User: What is the target, and where does the binder sit on it?

Reply: It is a TlpA family protein disulfide reductase from Porticoccus sp., possibly just one domain of it. The site combines a tryptophan-bearing loop, the start of a helix, and neighbouring loops and a strand.

User: Here is the target sequence: MTKIASLFFGCSVLLLSACADREPTYPLLGGGEIRFSELQGKVVFINYWAEWCKPCRTEMPELNEVQKTLGDKVRVLAVNFDGIQGDQLAQQAKAMGIEFSILTEDPRSQFGVMPSGALPETLVIDQRGRFQKVLLGPQTVSGLEQVVTSLADDMDYPSGPGPNQ

And here is the starting design, an 83-residue minibinder: QSYEEQVREYEEHADELERVEEEFEEWLEERGLPEIEEGVPQSKAEFKEFMEDMRENYPNASDDEIDDYWMYLQIYRVLRAQQ

Reply: All the structures and changes in binding that follow are computed, not measured. Each round is built on the running best and compared with it, beginning with this starting design.

User: The first round is F47I, in the binder's helix 2, where the phenylalanine rests against target W52. Briefly, what is the predicted effect on binding?

Reply: It impairs it severely. No reliable bound arrangement emerges, so the starting design stays. A short, branched isoleucine may be unable to cover the tryptophan ring as phenylalanine does.

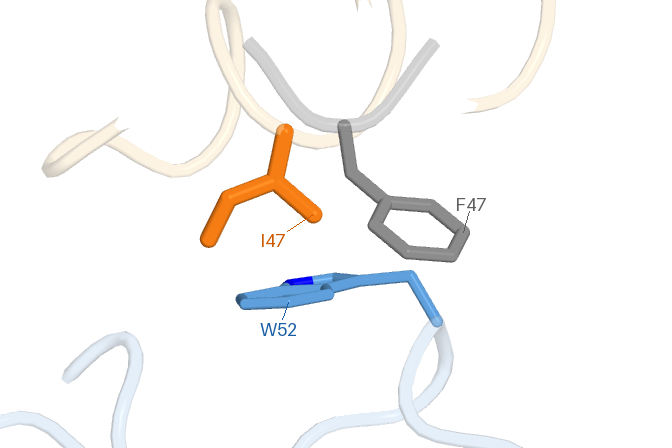
Binder substitution F47I near target W52, with the old side chain gray, the new one orange and target residues blue. Dashes in these pictures mark polar contacts in a single prediction; the description keeps to bonds found in a majority of the models.

User: Next is S43N+F47M. Binder S43, in a loop, only grazes target W52, while F47 lies against it. Is it true that this would leave binding unaffected?

Reply: No, predicted binding drops sharply, and the binder cannot be placed with confidence. Changing both neighbours of W52 may unsettle this patch, but neither substitution can be blamed individually. The pair is dropped.

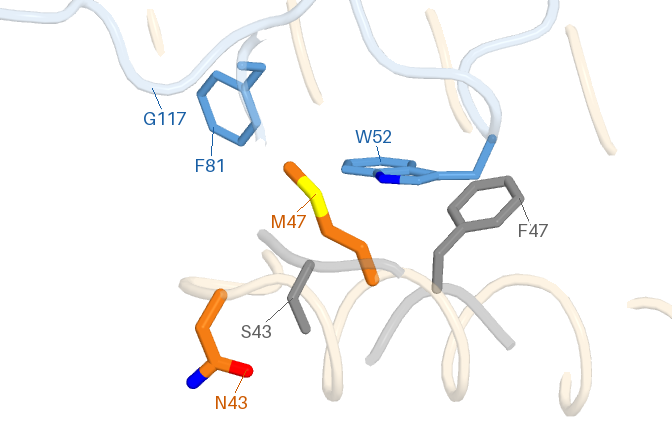
Binder S43N+F47M with target W52, F81 and G117.

User: E9D changes a helix 1 residue with no lasting target contact. Is the variant predicted to bind more strongly or more weakly than the running best?

Reply: Neither; it is predicted to bind about equally. Aspartate keeps the charge and also makes no lasting contact, which probably explains the tolerance. E9 stays.

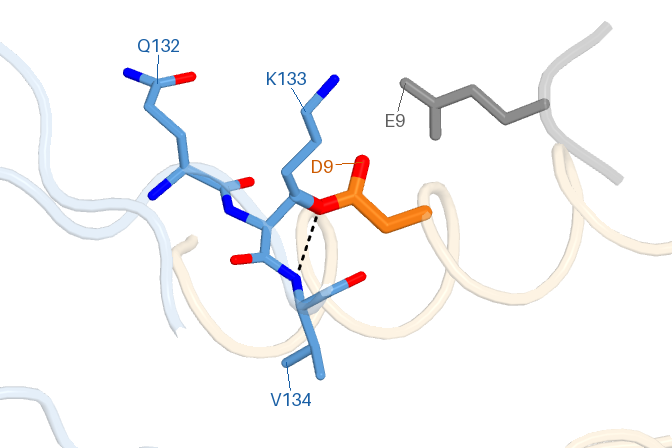
Binder E9D with target Q132, K133 and V134.

User: What consequence does S43L have, replacing the loop serine that brushes target W52?

Reply: Predicted binding becomes much weaker, with no dependable docking, so it is discarded. The loop may need a small or polar residue here, and leucine is neither.

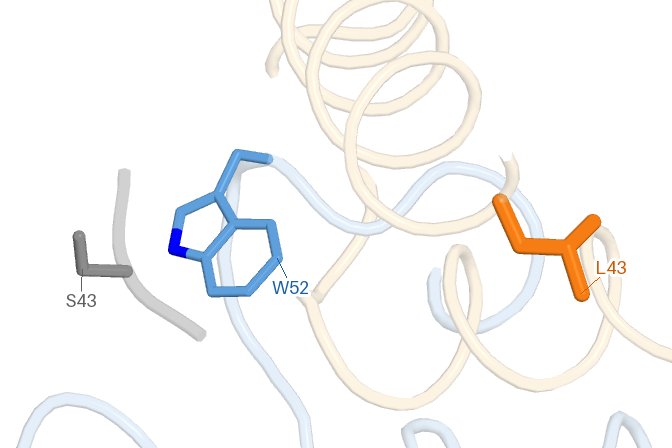
Binder S43L beside target W52.

User: Binder Q74, in helix 3, lies against target A118 and hydrogen-bonds to the backbone of L119. Does Q74L reduce the binder's hold?

Reply: Yes, the predicted hold is greatly reduced, and no convincing complex forms. Leucine cannot make that hydrogen bond and would likely leave a polar backbone group covered without a partner. Q74 stays.

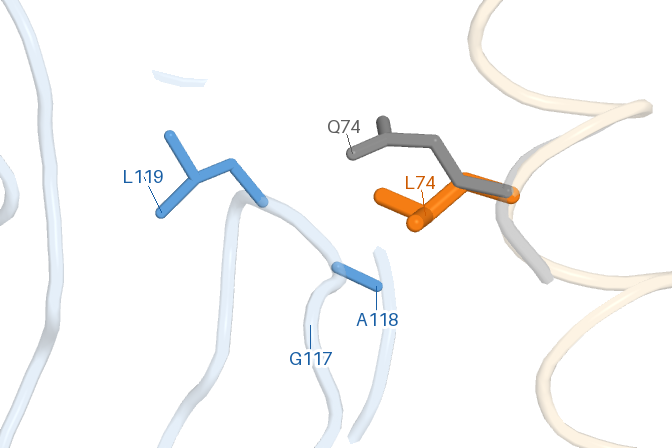
Binder Q74L with target G117, A118 and L119.

User: Now E38A+S43N, both in the binder's loop. E38 has no stable target contact, and S43 skims W52. Briefly, what happens to predicted binding?

Reply: It improves, and this becomes the running best. A38 makes no stable contact and N43 still only skims W52, so the contacts don't explain the gain, and neither substitution earns separate credit. Asparagine at 43 is evidently acceptable in this setting.

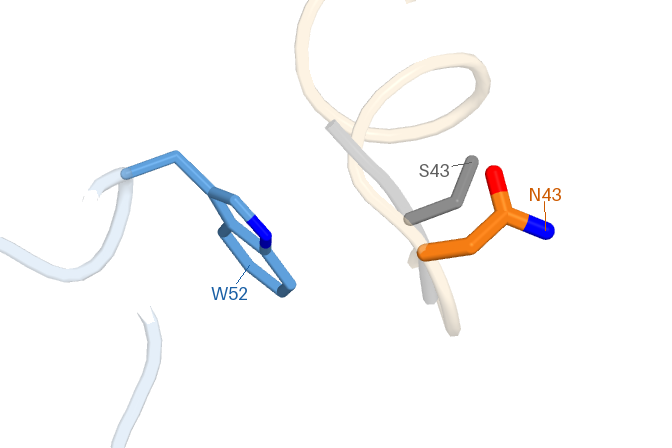
The S43N part of binder E38A+S43N, beside target W52.

User: Binder loop residue Q42 sits against target G117 and hydrogen-bonds to its backbone. Would Q42E leave binding unaffected?

Reply: No, predicted binding drops, so Q42 stays. The binder shifts, E42 merely brushes target F81, and binder W70 loses a contact it has with target L119 in the running best. Glutamine's amide can donate a hydrogen bond whereas charged glutamate cannot, which may be why the grip on G117 goes.

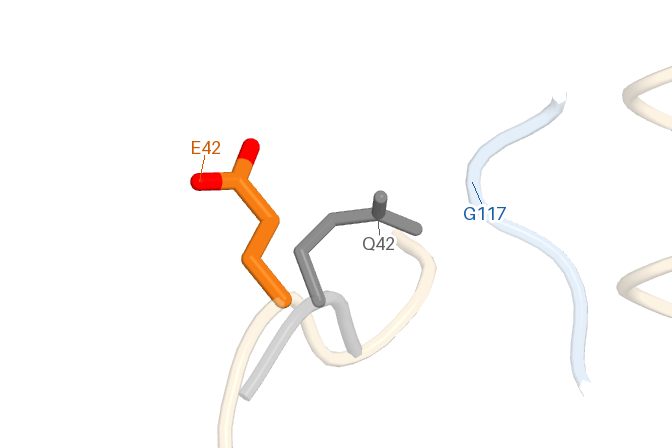
Binder Q42E near target G117.

User: In W27F+F47M, binder W27 in helix 1 makes no persistent target contact, and F47 leans on W52. Which better describes the variant, stronger or weaker than the running best?

Reply: A stronger binder, by prediction, and both substitutions carry forward. F27 has no persistent contact either, while M47 keeps the packing on W52, plausibly because its flexible chain can mould to the ring. Credit cannot be divided between them. F47M also belongs to the much weaker pair in round two, so the surrounding sequence seems to matter.

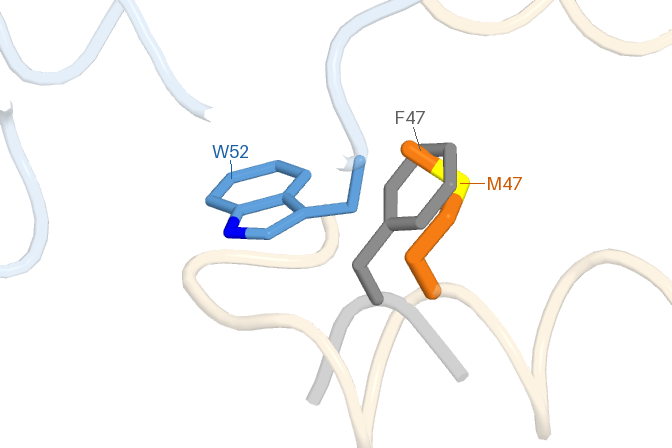
The F47M part of binder W27F+F47M, beside target W52.

User: What consequence does D67R+I75V have? Both are in helix 3, with D67 against target K54 and I75 against L136.

Reply: Predicted binding becomes far weaker, and the binder finds no trustworthy position. Arginine could repel K54, and the smaller valine could leave a gap beside L136. Either or both may be responsible, and neither is kept.

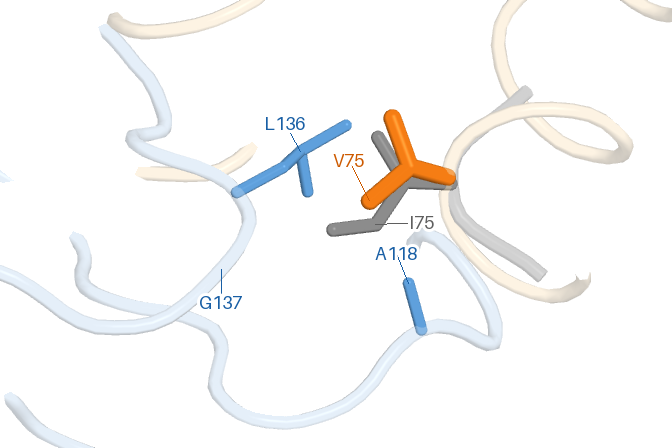
The I75V part of binder D67R+I75V, with target A118, L136 and G137.

User: Binder M51, in helix 2, has no regular contact with the target. Does M51K loosen the hold?

Reply: No, the predicted hold is essentially unaffected. Lysine does not engage the target either, so the added charge probably has little bearing on the interface. M51 remains.

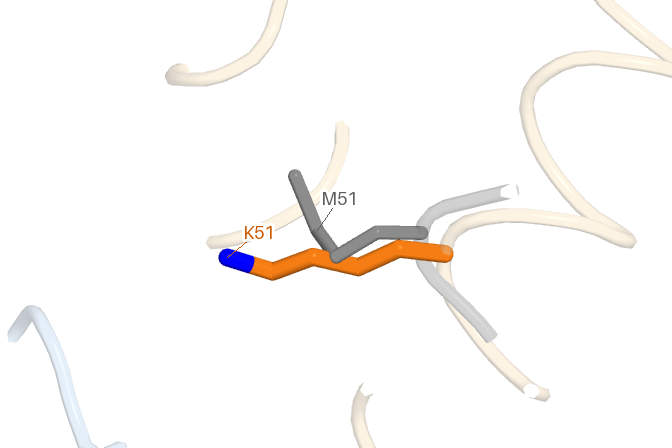
Binder M51K, with no target residue close enough to draw.

User: N43Y replaces the loop asparagine that lightly touches target W52. Briefly, what is predicted for binding?

Reply: It is badly impaired, with no credible bound arrangement, so N43 stays. Together with the leucine result, this suggests that bulky side chains crowd the loop or its approach to W52.

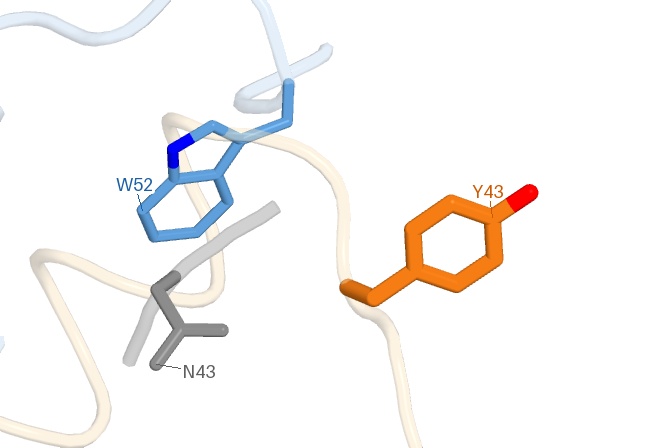
Binder N43Y beside target W52.

User: Then comes N43S+L73R. N43 grazes target W52, and L73 in helix 3 has no sustained target contact. Is it true that binding would be unaffected?

Reply: No, predicted binding falls steeply, and the pair is discarded. S43 still grazes W52 and R73 makes no sustained contact, so the interface offers no explanation. Since the starting design accommodates serine, a charge at 73 disturbing the binder's own packing is plausible, but that substitution is not isolated.

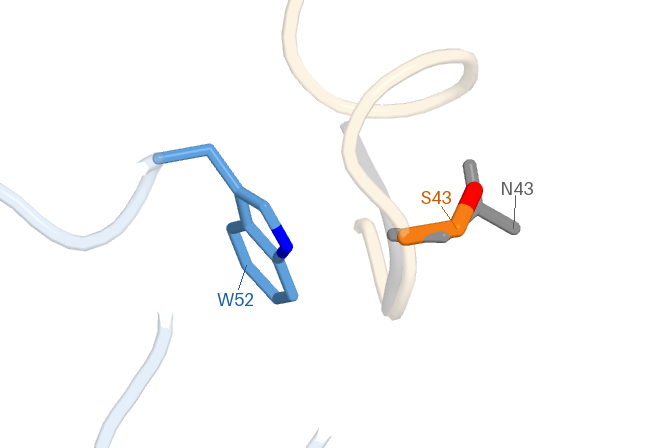
The N43S part of binder N43S+L73R, beside target W52.

User: In helix 3, binder D64 forms a salt bridge with target K54, and D67 lies against the same lysine. Is D64S+D67S stronger or weaker than the running best?

Reply: It is predicted to be a much weaker binder and is not kept. The salt bridge disappears, S64 has no lasting contact, and the binder shifts, although S67 still touches K54. The lysine probably favors negative charge nearby, though the two aspartates' shares cannot be separated.

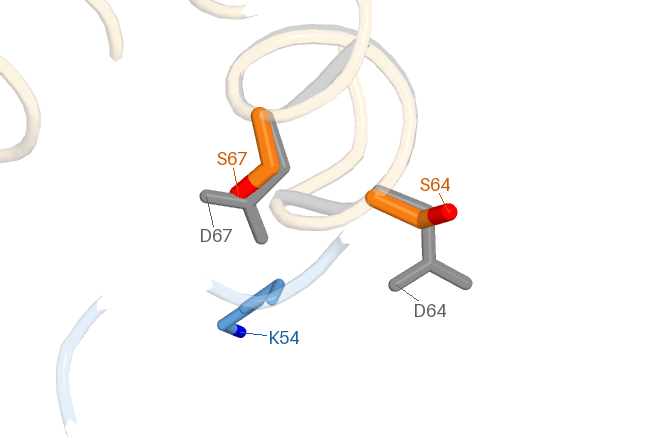
Binder D64S+D67S with target K54.

User: Binder W70, in helix 3, spans target W52, C53 and P55. What consequence does W70Y have?

Reply: Predicted binding becomes weaker, so W70 stays. Of those residues, tyrosine reaches only P55, and neighbouring binder M71 loses its own contact with that proline. A single ring seems too small to cover the surface that tryptophan's fused rings bridge.

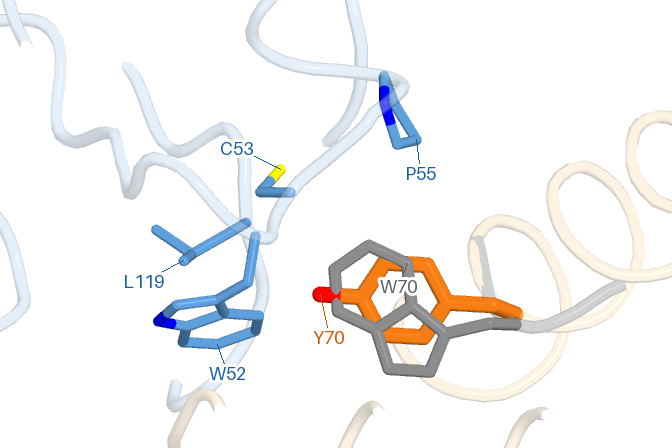
Binder W70Y with target W52, C53, P55 and L119.

User: Binder A61 lies in a loop before helix 3, without any consistent target contact. Does A61I reduce the hold?

Reply: No, the predicted hold becomes firmer, and the variant is the new running best. I61 has no consistent target contact either, so the gain is not explained at the interface. Isoleucine might steady the loop leading into helix 3, but that is conjecture.

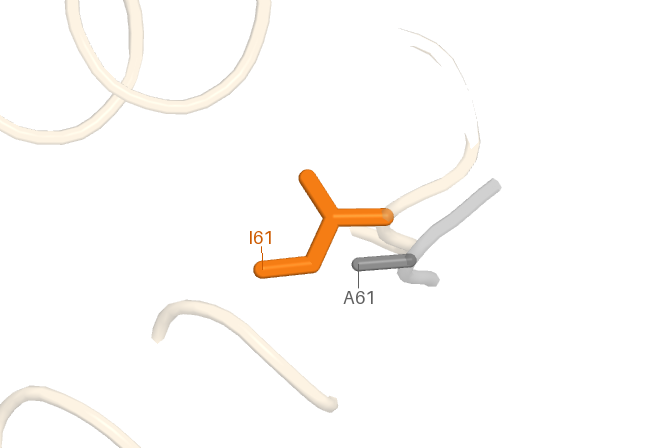
Binder A61I, with no target residue near enough to show.

User: In P41Y+Q74F, binder loop residue P41 just brushes target W52, while Q74 meets A118 and hydrogen-bonds to the L119 backbone. Briefly, what is the predicted effect?

Reply: Binding is heavily impaired, the binder cannot be reliably docked, and the pair is dropped. Like leucine, phenylalanine at 74 cannot supply the hydrogen bond. Replacing the rigid proline might also alter the loop, so the loss cannot be pinned on one position.

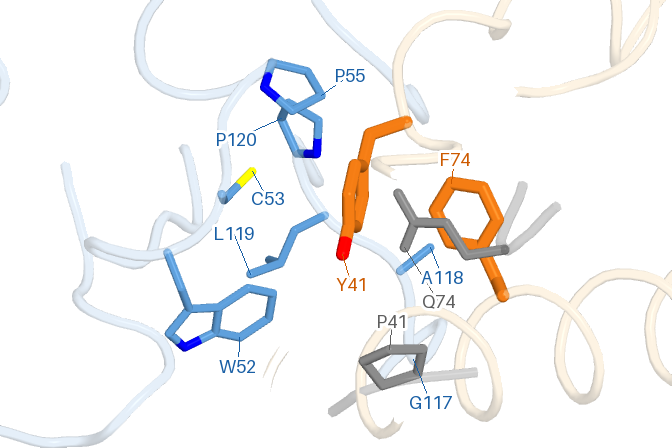
Binder P41Y+Q74F with target residues including W52, G117, A118 and L119.

User: Which design is best overall?

Reply: The one carrying W27F+E38A+S43N+F47M+A61I. It is predicted to bind far better than the starting design, with a confidently modelled interface.

Its sequence is: QSYEEQVREYEEHADELERVEEEFEEFLEERGLPEIEAGVPQNKAEMKEFMEDMRENYPNISDDEIDDYWMYLQIYRVLRAQQ

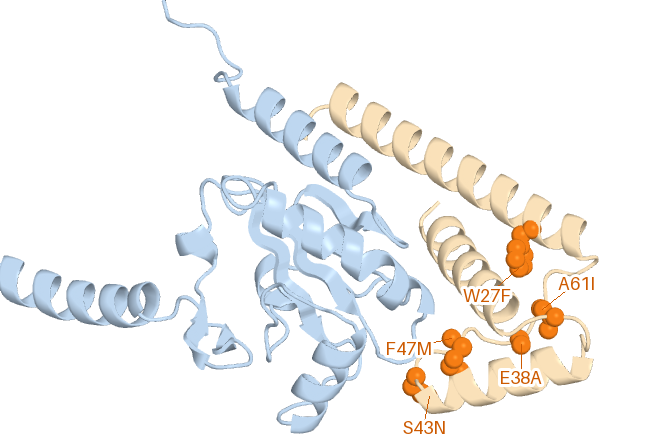
The whole final complex, with the target pale blue, the binder pale orange and side chains that differ from the start as orange spheres.

User: So what does this target want from a binder?

Reply: The predictions favor a hydrophobic helix face supported by well-placed polar groups. Binder W70 covers target W52, C53, P55 and L119, and does better than tyrosine. Binder M71 meets P55 and P138, while I75, V78 and L79 gather around target L136, though none of these is tested alone. At binder position 47, phenylalanine or, in a suitable background, methionine can lie against W52.

For polar contacts, the predictions favor glutamines at binder positions 42 and 74, bonding to the backbone of target G117 and L119. They also favor keeping binder D64 and D67 beside target K54. Binder K44 pairs with target E51 but is never varied.

They disfavor bulk at binder position 43, isoleucine at 47, glutamate at 42, hydrophobic replacements at 74, and removing the negative charge facing K54. Positions off the interface deserve attention too, since every predicted gain includes a substitution at one, as does the steep loss involving L73R.